How does a small protein grip an exposed β-strand edge, whose backbone offers hydrogen bonds while the side chains around it are largely greasy? That is the problem posed by this site on a CheW-like domain-containing protein from Bacillota. Every structure and binding effect described here comes from computation, and none has been measured.

Target: MDYENIEEFEDIEFPWLIFKLNSNLYTVNSKLITSIVIKPDEMTFVPNVANYMSGLIHLRGNVVPLINLKALFKISSKNEDVNEEEQKDVKGMVIVLEKDNSFAGLIVDEVLSVENITIFEETEEIRKMYKSGFIKGVAKGQKNSDVFLILDEERIMSMA

Starting binder: QELEGKSLEEIKKYIREQYEKGKDEFTFKITLKNKKGKKSYLYLYFDISNSPAALDSALKILASFPKLPGGKVSVSVIQ

Modelled complex:
């Protein structure tokens, strides 16, 4: 029987999915992820919604609202500026999250890997620094100097 | 399908073979096991839509799970 310090051991830690918006790396816990799909060419347009709501799709019996993270975070679309280079990957991907029987699909540029990460800081200072309010912390990769911006998935999903 | 207990390389070979036969949707069961043997499951659905780049992305993500330090990770294909 092993002990970890004086505290009890925790449940299984789910690894973190690393994804990309432009040149920055972001992460979300894999426990919330149910699907990863190619961004569809067609989605159901919904009028009179915020510009970050790109539309709806049907996925495996569920209606999934799609959130354009670049629009939500108010950052420019870098891919439009480098069309000649052709995206080094397919066009965008959708990460589908589920929490409490609610779904949201996050449109991202690229999905890279899963990693165990060390959460460096989840503070009000970080949230204030990223004025969008949808980043709740900064994480560090185990092997290198990569820095991952931790999504505030609860707040993001509430926008759908 | 019946890839339980197979190595990651065997799973990747199976997926590439199914892709060449026209299959473009896969569901994976990922079993995470801590040092005390407690298990949790993650079910990931992928839609590759006949895209070689999407296939490569899916395989990279799956390969990332077994490389995680600490507990054991196993991957199987449900379909």
């Amino acid at each position: 029987m092993d002990y970890e310090n004086i505290e009890e051991f925790e449940d299984i830690e789910f690894p973190w999915l690393i994804f990309k918006l432009n040149s920055n790396l972001y992460t979300v816990n894999s426990k919330l992820i149910t699907s990863i799909v190619i961004k569809p060419d067609e989605m159901t347009f919904v009028p009179n919604v915020a510009n970050y709501m790109s539309g709806l799709i049907h996925l495996r019996g569920n209606v999934v609202p799609l959130i354009n993270l670049k629009a939500l975070f108010k950052i420019s679309s870098k891919n439009e500026d480098v069309n000649e280079e052709e995206q080094k990957d397919v066009k965008g991907m959708v990460i589908v999250l589920e929490k409490d029987n609610s779904f949201a699909g996050l449109i991202v540029d690229e999905v890279l890997s899963v990693e165990n990460i060390t959460i460096f800081e989840e503070t009000e200072e970080i949230r204030k620094m990223y004025k969008s309010g949808f980043i709740k912390g900064v994480a560090k990769g185990q092997k290198n100097s990569d820095v991952f911006l931790i999504l505030d998935e609860e707040r993001i999903m509430s926008m759908a | 399908q019946e890839l339980e207990g197979k190595s990651l390389e065997e799973i990747k070979k199976y997926i590439r073979e199914q892709y060449e036969k026209g299959k473009d949707e896969f569901t994976f069961k990922i079993t995470l096991k801590n040092k005390k043997g407690k298990k949790s499951y993650l079910y990931l659905y992928f839609d590759i839509s006949n895209s070689p780049a999407a296939l490569d992305s899916a395989l990279k993500i799956l390969a990332s799970f077994p490389k995680l330090p600490g507990g054991k990770v196993s991957v199987s294909v449900i379909q």

The binder's second strand pairs with the target's Thr34 and Ile36, and its second helix lies near the target's Val111 to Val114. Each design mutates the incumbent, the best binder so far, and is compared with it.

Binder Leu42 rests on target Ser30, and Ile48 grazes target Ile38; Leu68 covers target Pro15 and Val114 to Asn116, while Pro69 hydrogen-bonds to that asparagine. Is predicted binding preserved in Leu42Ala/Ile48Leu/Leu68Glu/Pro69Glu?

Result: No, it is reduced. Neither glutamate holds a contact, and the binder shifts. Replacing nonpolar loop packing with charge may contribute, though the mutations are not tested separately.

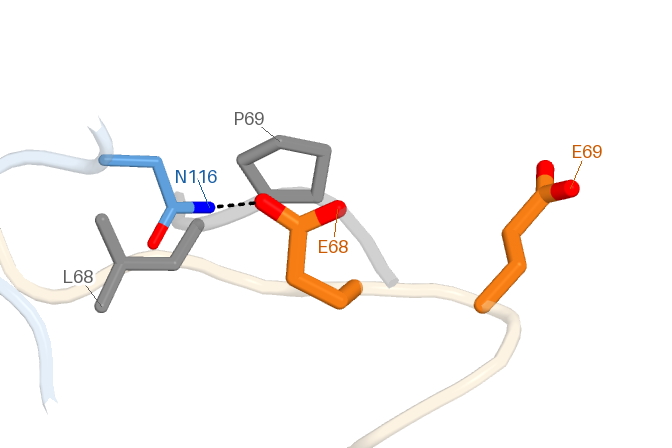
Leu68Glu/Pro69Glu near target Asn116, with the old binder laid onto the new pose; old side chains are gray, new ones orange and target residues blue. Throughout, dashed lines are the polar contacts of just the one model drawn; the text goes by what most predictions agree on, which may be fewer bonds.

Binder Leu44 lies against target Ile33, and Phe46 against target Ile36. Would Leu44Ala/Phe46Tyr be expected to hold the target more firmly?

Result: No, far less firmly, and no reliable binding arrangement emerges. Shortening one side chain and adding a hydroxyl to the other plausibly spoils a hydrophobic fit.

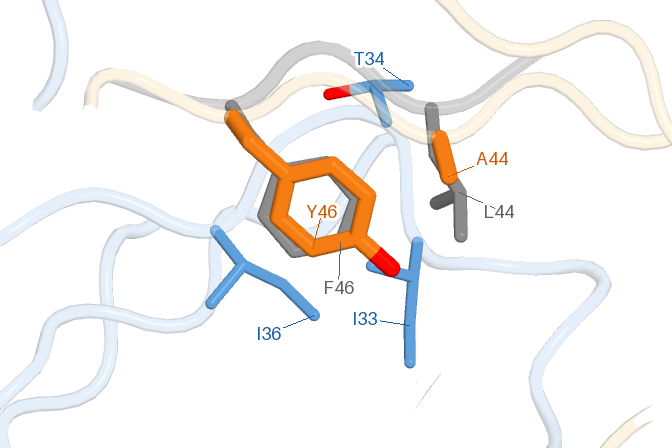
Leu44Ala/Phe46Tyr laid onto the earlier pose, beside target Ile33, Thr34 and Ile36.

Binder Ser40 touches target Ile12 and Phe14, while Tyr45 pairs with the target strand and covers its Ser35, Val37, Leu59 and Arg60. Binder Ser64 meets target Ser113 and Val114, and Phe65 meets target Pro15 and Val114. Does Ser40Glu/Tyr45Phe/Ser64Ala/Phe65Glu help or harm predicted binding?

Result: It harms it greatly. Binder positions 40 and 45 keep their partners, but Ala64 loses target Ser113 and Glu65 disengages. A carboxylate seems a poor replacement for a ring against proline and valine.

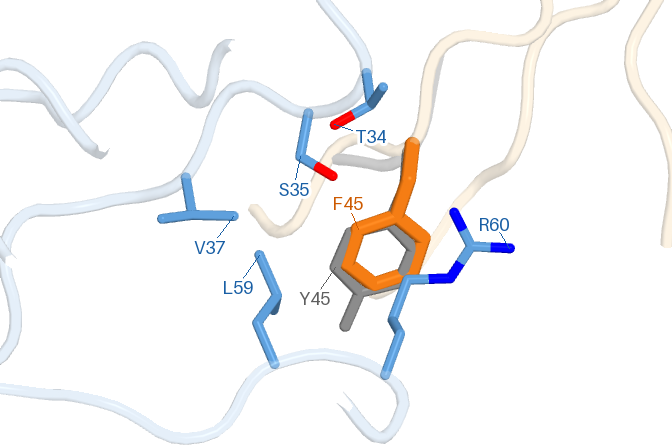
Tyr45Phe beside target Thr34, Ser35, Val37, Leu59 and Arg60.

Binder Tyr45 and Phe46 sit on the target strand, while Lys33 and Ile48 only brush target Ile12 and Ile38, respectively. Does modelled binding survive Lys33Tyr/Tyr45Leu/Phe46Leu/Ile48Glu?

Result: No, it falls sharply, leaving the binder's placement uncertain. Lost aromatic packing is one possibility, but no contacts are available to confirm it.

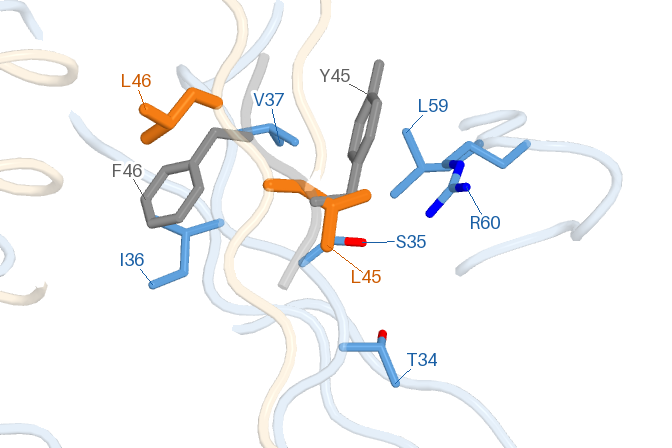
Tyr45Leu/Phe46Leu laid onto the earlier pose, beside target Thr34 to Val37, Leu59 and Arg60.

Binder Leu42, Leu44, Phe46 and Leu68 touch target Ser30, Ile33, Ile36 and the Pro15/Val114 patch, respectively. Would Leu42Tyr/Leu44Glu/Phe46Asp/Leu68Val tighten the predicted grip?

Result: No, it is far looser. The strand pairing slips, with binder Tyr42 and Glu44 taking over Tyr45's backbone bonds. Glu44 also forms a salt bridge with target Arg60, which apparently cannot make up for the lost hydrophobic packing.

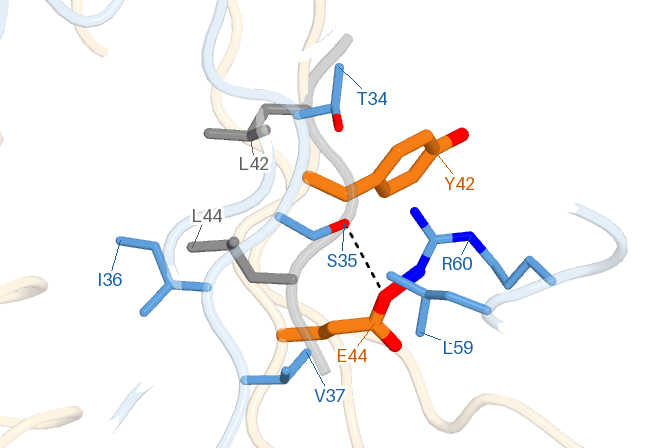
Leu42Tyr/Leu44Glu near target Thr34 to Val37, Leu59 and Arg60, with the old binder laid onto the new pose.

Binder Ile48, in a loop, makes only glancing contact with target Ile38. Is Ile48Val predicted to help or harm?

Result: It helps, and this design becomes the incumbent. The smaller valine touches target Ile38 just as lightly, so the contacts do not explain the gain.

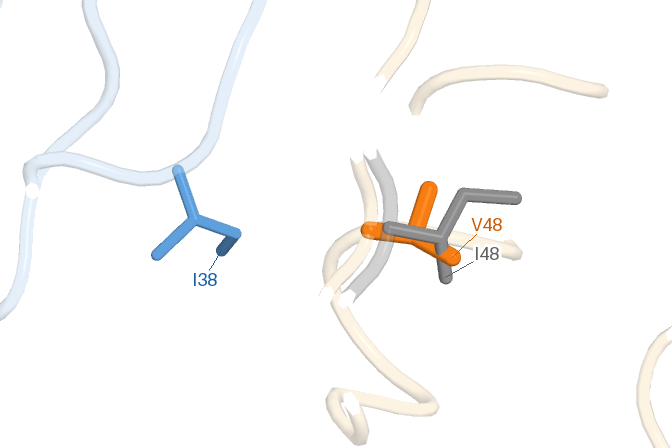
Ile48Val beside target Ile38.

Binder Leu32 leans on target Phe14, which Tyr41 grazes; Leu44 meets target Ile33, and Phe65 meets target Pro15 and Val114. Is computed binding maintained in Leu32Lys/Tyr41Phe/Leu44Met/Phe65Leu?

Result: No, it is greatly reduced. The binder moves, its Lys32 and Met44 make only faint contact, and its Phe41 and Leu65 make none that lasts. Methionine and leucine are still greasy, so shape may matter as well as hydrophobicity.

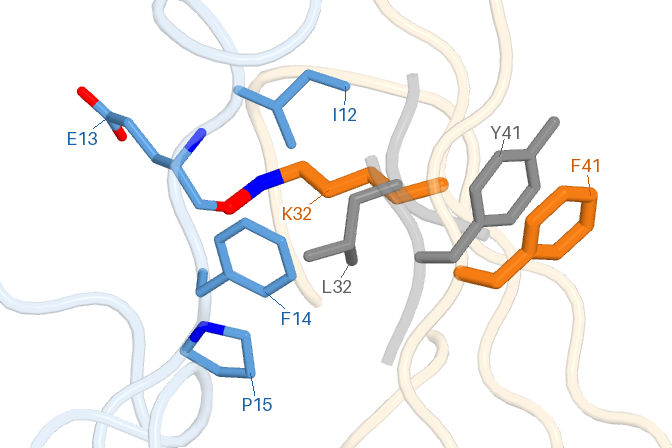
Leu32Lys/Tyr41Phe beside target Ile12, Glu13, Phe14 and Pro15.

Binder Tyr45 lies across the target strand, and Ser57 scarcely reaches target Val111. Would Tyr45Phe/Ser57Gln be expected to bind more firmly?

Result: Yes, more firmly, and both mutations carry forward. Binder Phe45 keeps the tyrosine's contacts, while Gln57 extends to target Met93, Glu110 and Val111 and hydrogen-bonds to the valine's backbone. The longer reach of this polar side chain is the likelier cause, although it is not tested alone.

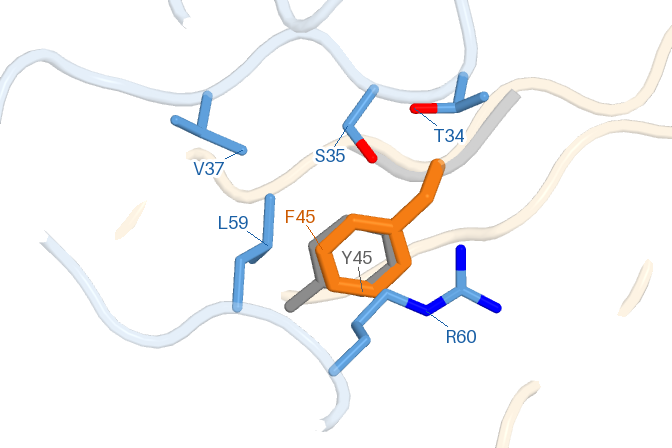
Tyr45Phe with target Thr34, Ser35, Val37, Leu59 and Arg60.

Binder Leu42 now contacts target Phe14 and Ser30. What does Leu42Lys do to predicted binding, help or harm?

Result: Neither, really, so the incumbent stays. The lysine keeps those contacts and hydrogen-bonds to the backbone of target Ser30, Lys31 and Ile33, while binder Asn34 loses its bond to target Glu10. The cost of taking a charge out of water may offset the new bonds.

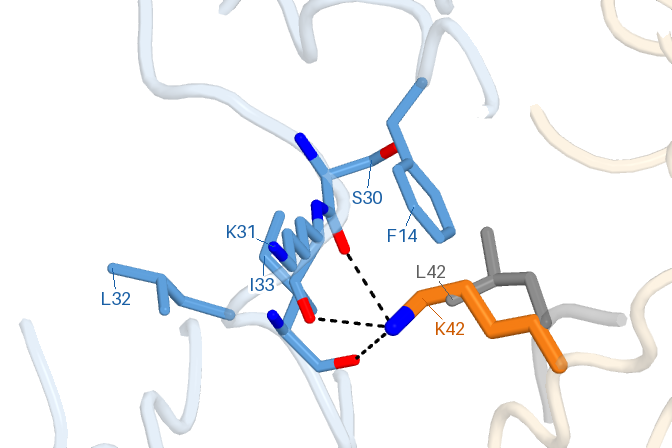
Leu42Lys beside target Phe14 and Ser30 to Ile33.

Binder Lys36 forms a salt bridge with target Glu8, Phe45 and Phe46 lie on the target strand, and Lys60 touches target Leu112. Is predicted binding preserved in Lys36Leu/Phe45Tyr/Phe46Trp/Lys60Leu?

Result: No, it drops steeply. The aromatics keep their partners, but both leucines lose touch with the target, and binder Ala54 leaves target Met93. The lost salt bridge and the bulk of tryptophan are both plausible causes.

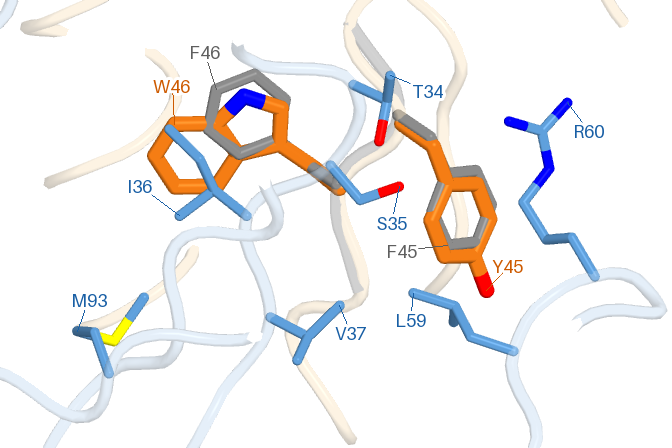
Phe45Tyr/Phe46Trp beside target Thr34 to Val37, Leu59, Arg60 and Met93.

Binder Ile11 has no lasting target contact; Leu42 meets target Phe14 and Ser30, Tyr43 skims target Ile33 and Thr34, and Lys60 meets target Leu112. Would Ile11Leu/Leu42Lys/Tyr43Lys/Lys60Arg give a firmer modelled hold?

Result: Yes, and it becomes the incumbent. Binder Lys42 again bonds to the target backbone, while Leu11 and Lys43 add no contacts. Binder Arg60 forms a salt bridge with target Glu110 and hydrogen-bonds to the backbone of target Val111 and Leu112. Since Leu42Lys alone is neutral, arginine's broad hydrogen-bonding head is a plausible, though unproven, source of the gain.

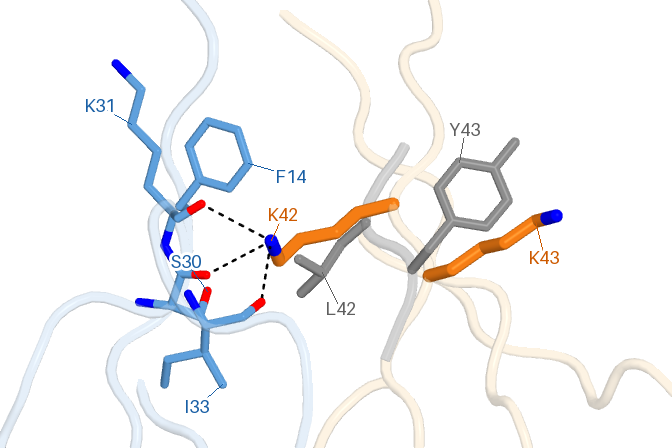
Leu42Lys/Tyr43Lys beside target Phe14, Ser30, Lys31 and Ile33.

Binder Phe45 pairs with the target strand and covers its Ser35, Val37 and Arg60, while Pro69 brushes target Asn116 and Gln142. Is Phe45Ala/Pro69Ala expected to help or harm binding?

Result: Neither, and it is not adopted. Binder Ala45 loses target Val37 and Arg60 but keeps its backbone bonds, and binder Glu25 gains a salt bridge to that arginine. This position appears to depend more on its backbone than on its ring, though the new bridge may compensate.

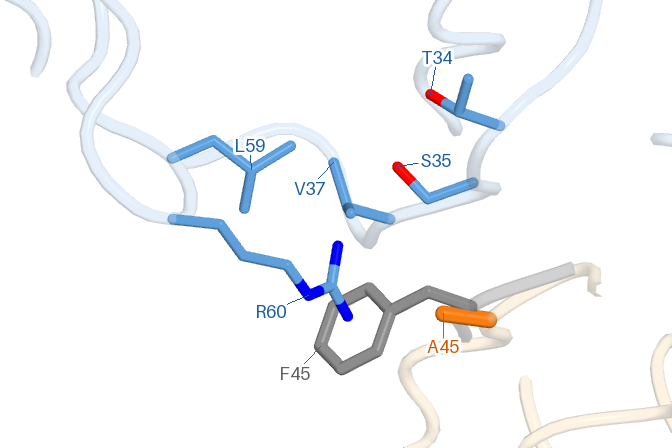
Phe45Ala beside target Thr34, Ser35, Val37, Leu59 and Arg60.

Binder Ala54 sits against target Met93, and Ile61 against target Val111 to Ser113. Does predicted binding hold up in Ala54Gly/Ile61Leu?

Result: Yes, it is essentially preserved, and the incumbent remains. Binder Gly54 only grazes target Ile38, while Leu61 settles on target Leu17 and Ser113. Exchanging one nonpolar contact for another may keep the balance.

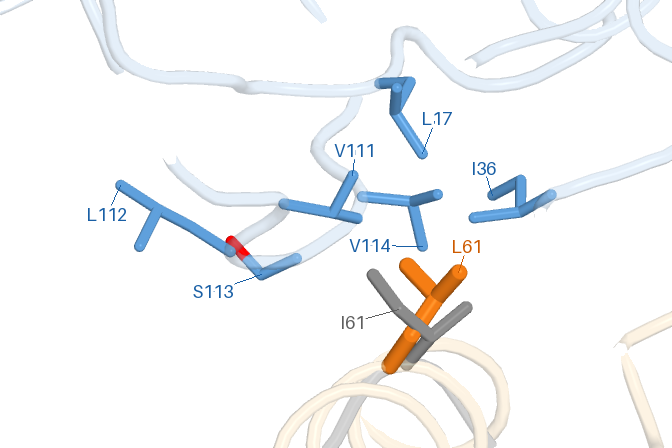
Ile61Leu beside target Leu17, Ile36 and Val111 to Val114.

In the incumbent, binder Ala54 still rests on target Met93. Would Ala54Gln be predicted to grip more firmly?

Result: No, much less firmly. The glutamine touches target Ile38 and Met93 and hydrogen-bonds to the backbone of target Lys91. However, binder Gln57 loses its packing against target Glu110 and Val111, and binder Arg60 loses its bond to that valine. The larger side chain probably props the helix away from the target.

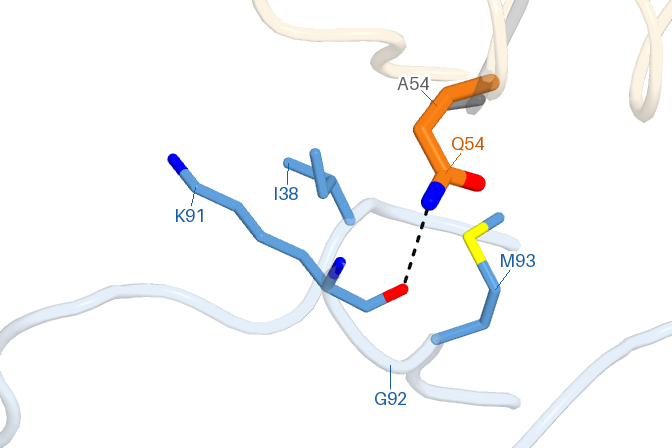
Ala54Gln beside target Ile38, Lys91, Gly92 and Met93.

Binder Phe46 covers target Ile36, and Phe65 covers target Pro15 and Val114. Does Phe46Lys/Phe65Leu help or harm computed binding?

Result: It harms it badly. The binder shifts, its Lys46 makes only a backbone bond to target Ile38, and its Leu65 hardly reaches target Pro15. Binder Leu32 and Lys42 also leave target Phe14, suggesting that one or both rings help position the whole interface.

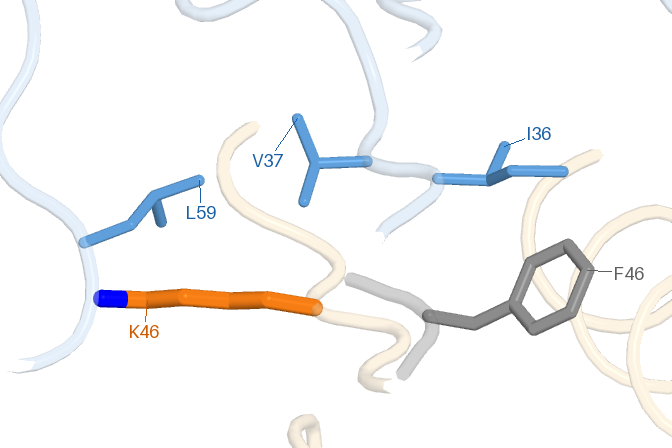
Phe46Lys beside target Ile36, Val37 and Leu59.

Binder Lys43 grazes target Thr34, Phe46 meets target Ile36, and Asp47 pairs with the backbone of target Ile36 and Ile38. Binder Ser64 touches target Ser113 and hydrogen-bonds to the backbone of target Val114. Is modelled binding retained in Lys43Arg/Phe46Asp/Asp47His/Ser64Asn?

Result: No, it is far weaker, with no dependable model of the complex. An aspartate facing the target's greasy Ile36 is a natural suspect, but the other mutations may share responsibility.

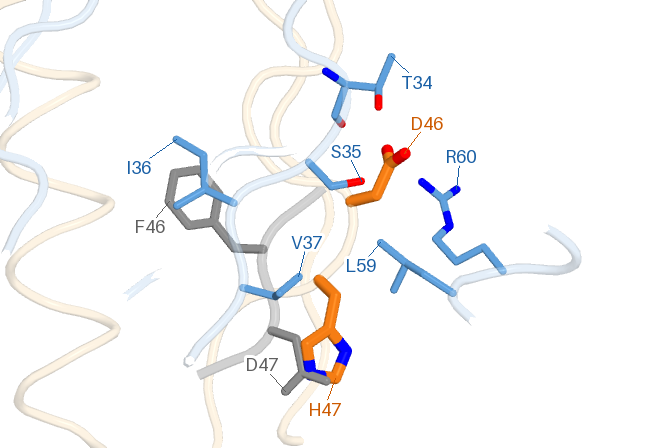
Phe46Asp/Asp47His laid onto the earlier pose, beside target Thr34 to Val37, Leu59 and Arg60.

Binder Leu44 contacts target Ile33, Ser35 and Ile36, and Phe46 shares the last of these. Binder Ala54 meets target Met93, and Pro69 skims target Asn116 and Gln142. Would Leu44Ser/Phe46Gln/Ala54Leu/Pro69Glu strengthen the predicted hold?

Result: No, it weakens it greatly, and the binder cannot be placed with any certainty. The design makes the strand's greasy face polar and enlarges binder position 54, and either could be damaging.

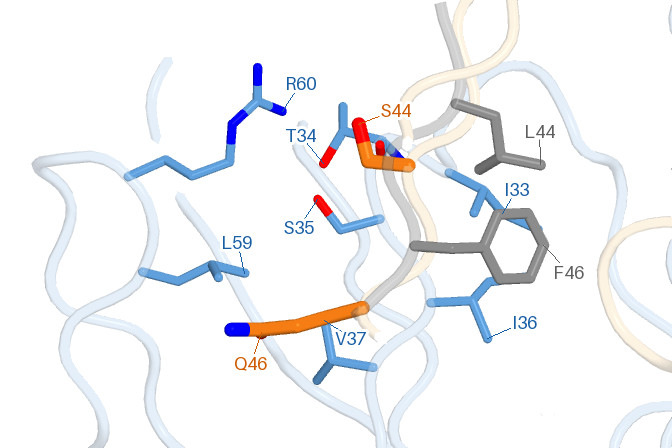
Leu44Ser/Phe46Gln laid onto the earlier pose, beside target Ile33 to Val37, Leu59 and Arg60.

The best design overall carries Ile11Leu/Leu42Lys/Tyr43Lys/Tyr45Phe/Ile48Val/Ser57Gln/Lys60Arg. It is predicted to bind far better than the starting binder, and its interface is modelled with confidence.

Final binder: QELEGKSLEELKKYIREQYEKGKDEFTFKITLKNKKGKKSYKKLFFDVSNSPAALDQALRILASFPKLPGGKVSVSVIQ

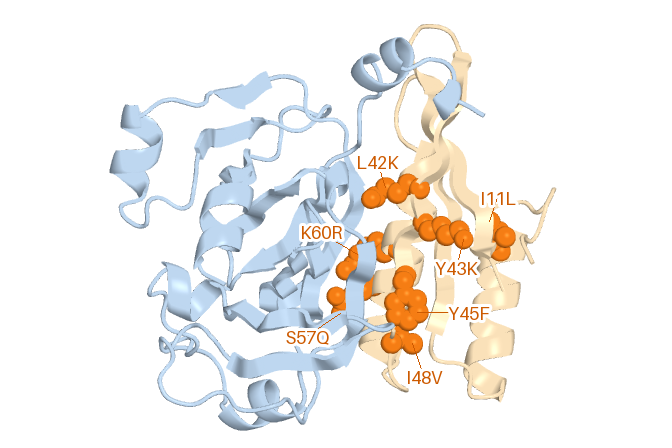
The final complex, with the target pale blue, the binder pale orange and side chains that differ from the start as orange spheres.

What, then, does this target want? The predictions favor a binder strand that pairs through positions 45 and 47 with the backbone of target Thr34, Ile36 and Ile38, supported by hydrophobic side chains. Binder Leu44 and Phe46 cover target Ile33 and Ile36, while Phe65 and Leu68 cover target Pro15 and Val114. Every design altering any of these four fares worse, though always with other mutations present. The ring at binder position 45 appears more dispensable.

On the binder's helix, the predictions favor a small residue at 54 and long hydrogen-bonding side chains, Gln57 and Arg60, that reach target Glu110 and the neighboring backbone. They also favor valine over isoleucine at binder position 48, for reasons the contacts leave open. They disfavor charge on the hydrophobic patches, bulk at binder position 54, and new polar bonds gained at the expense of existing packing.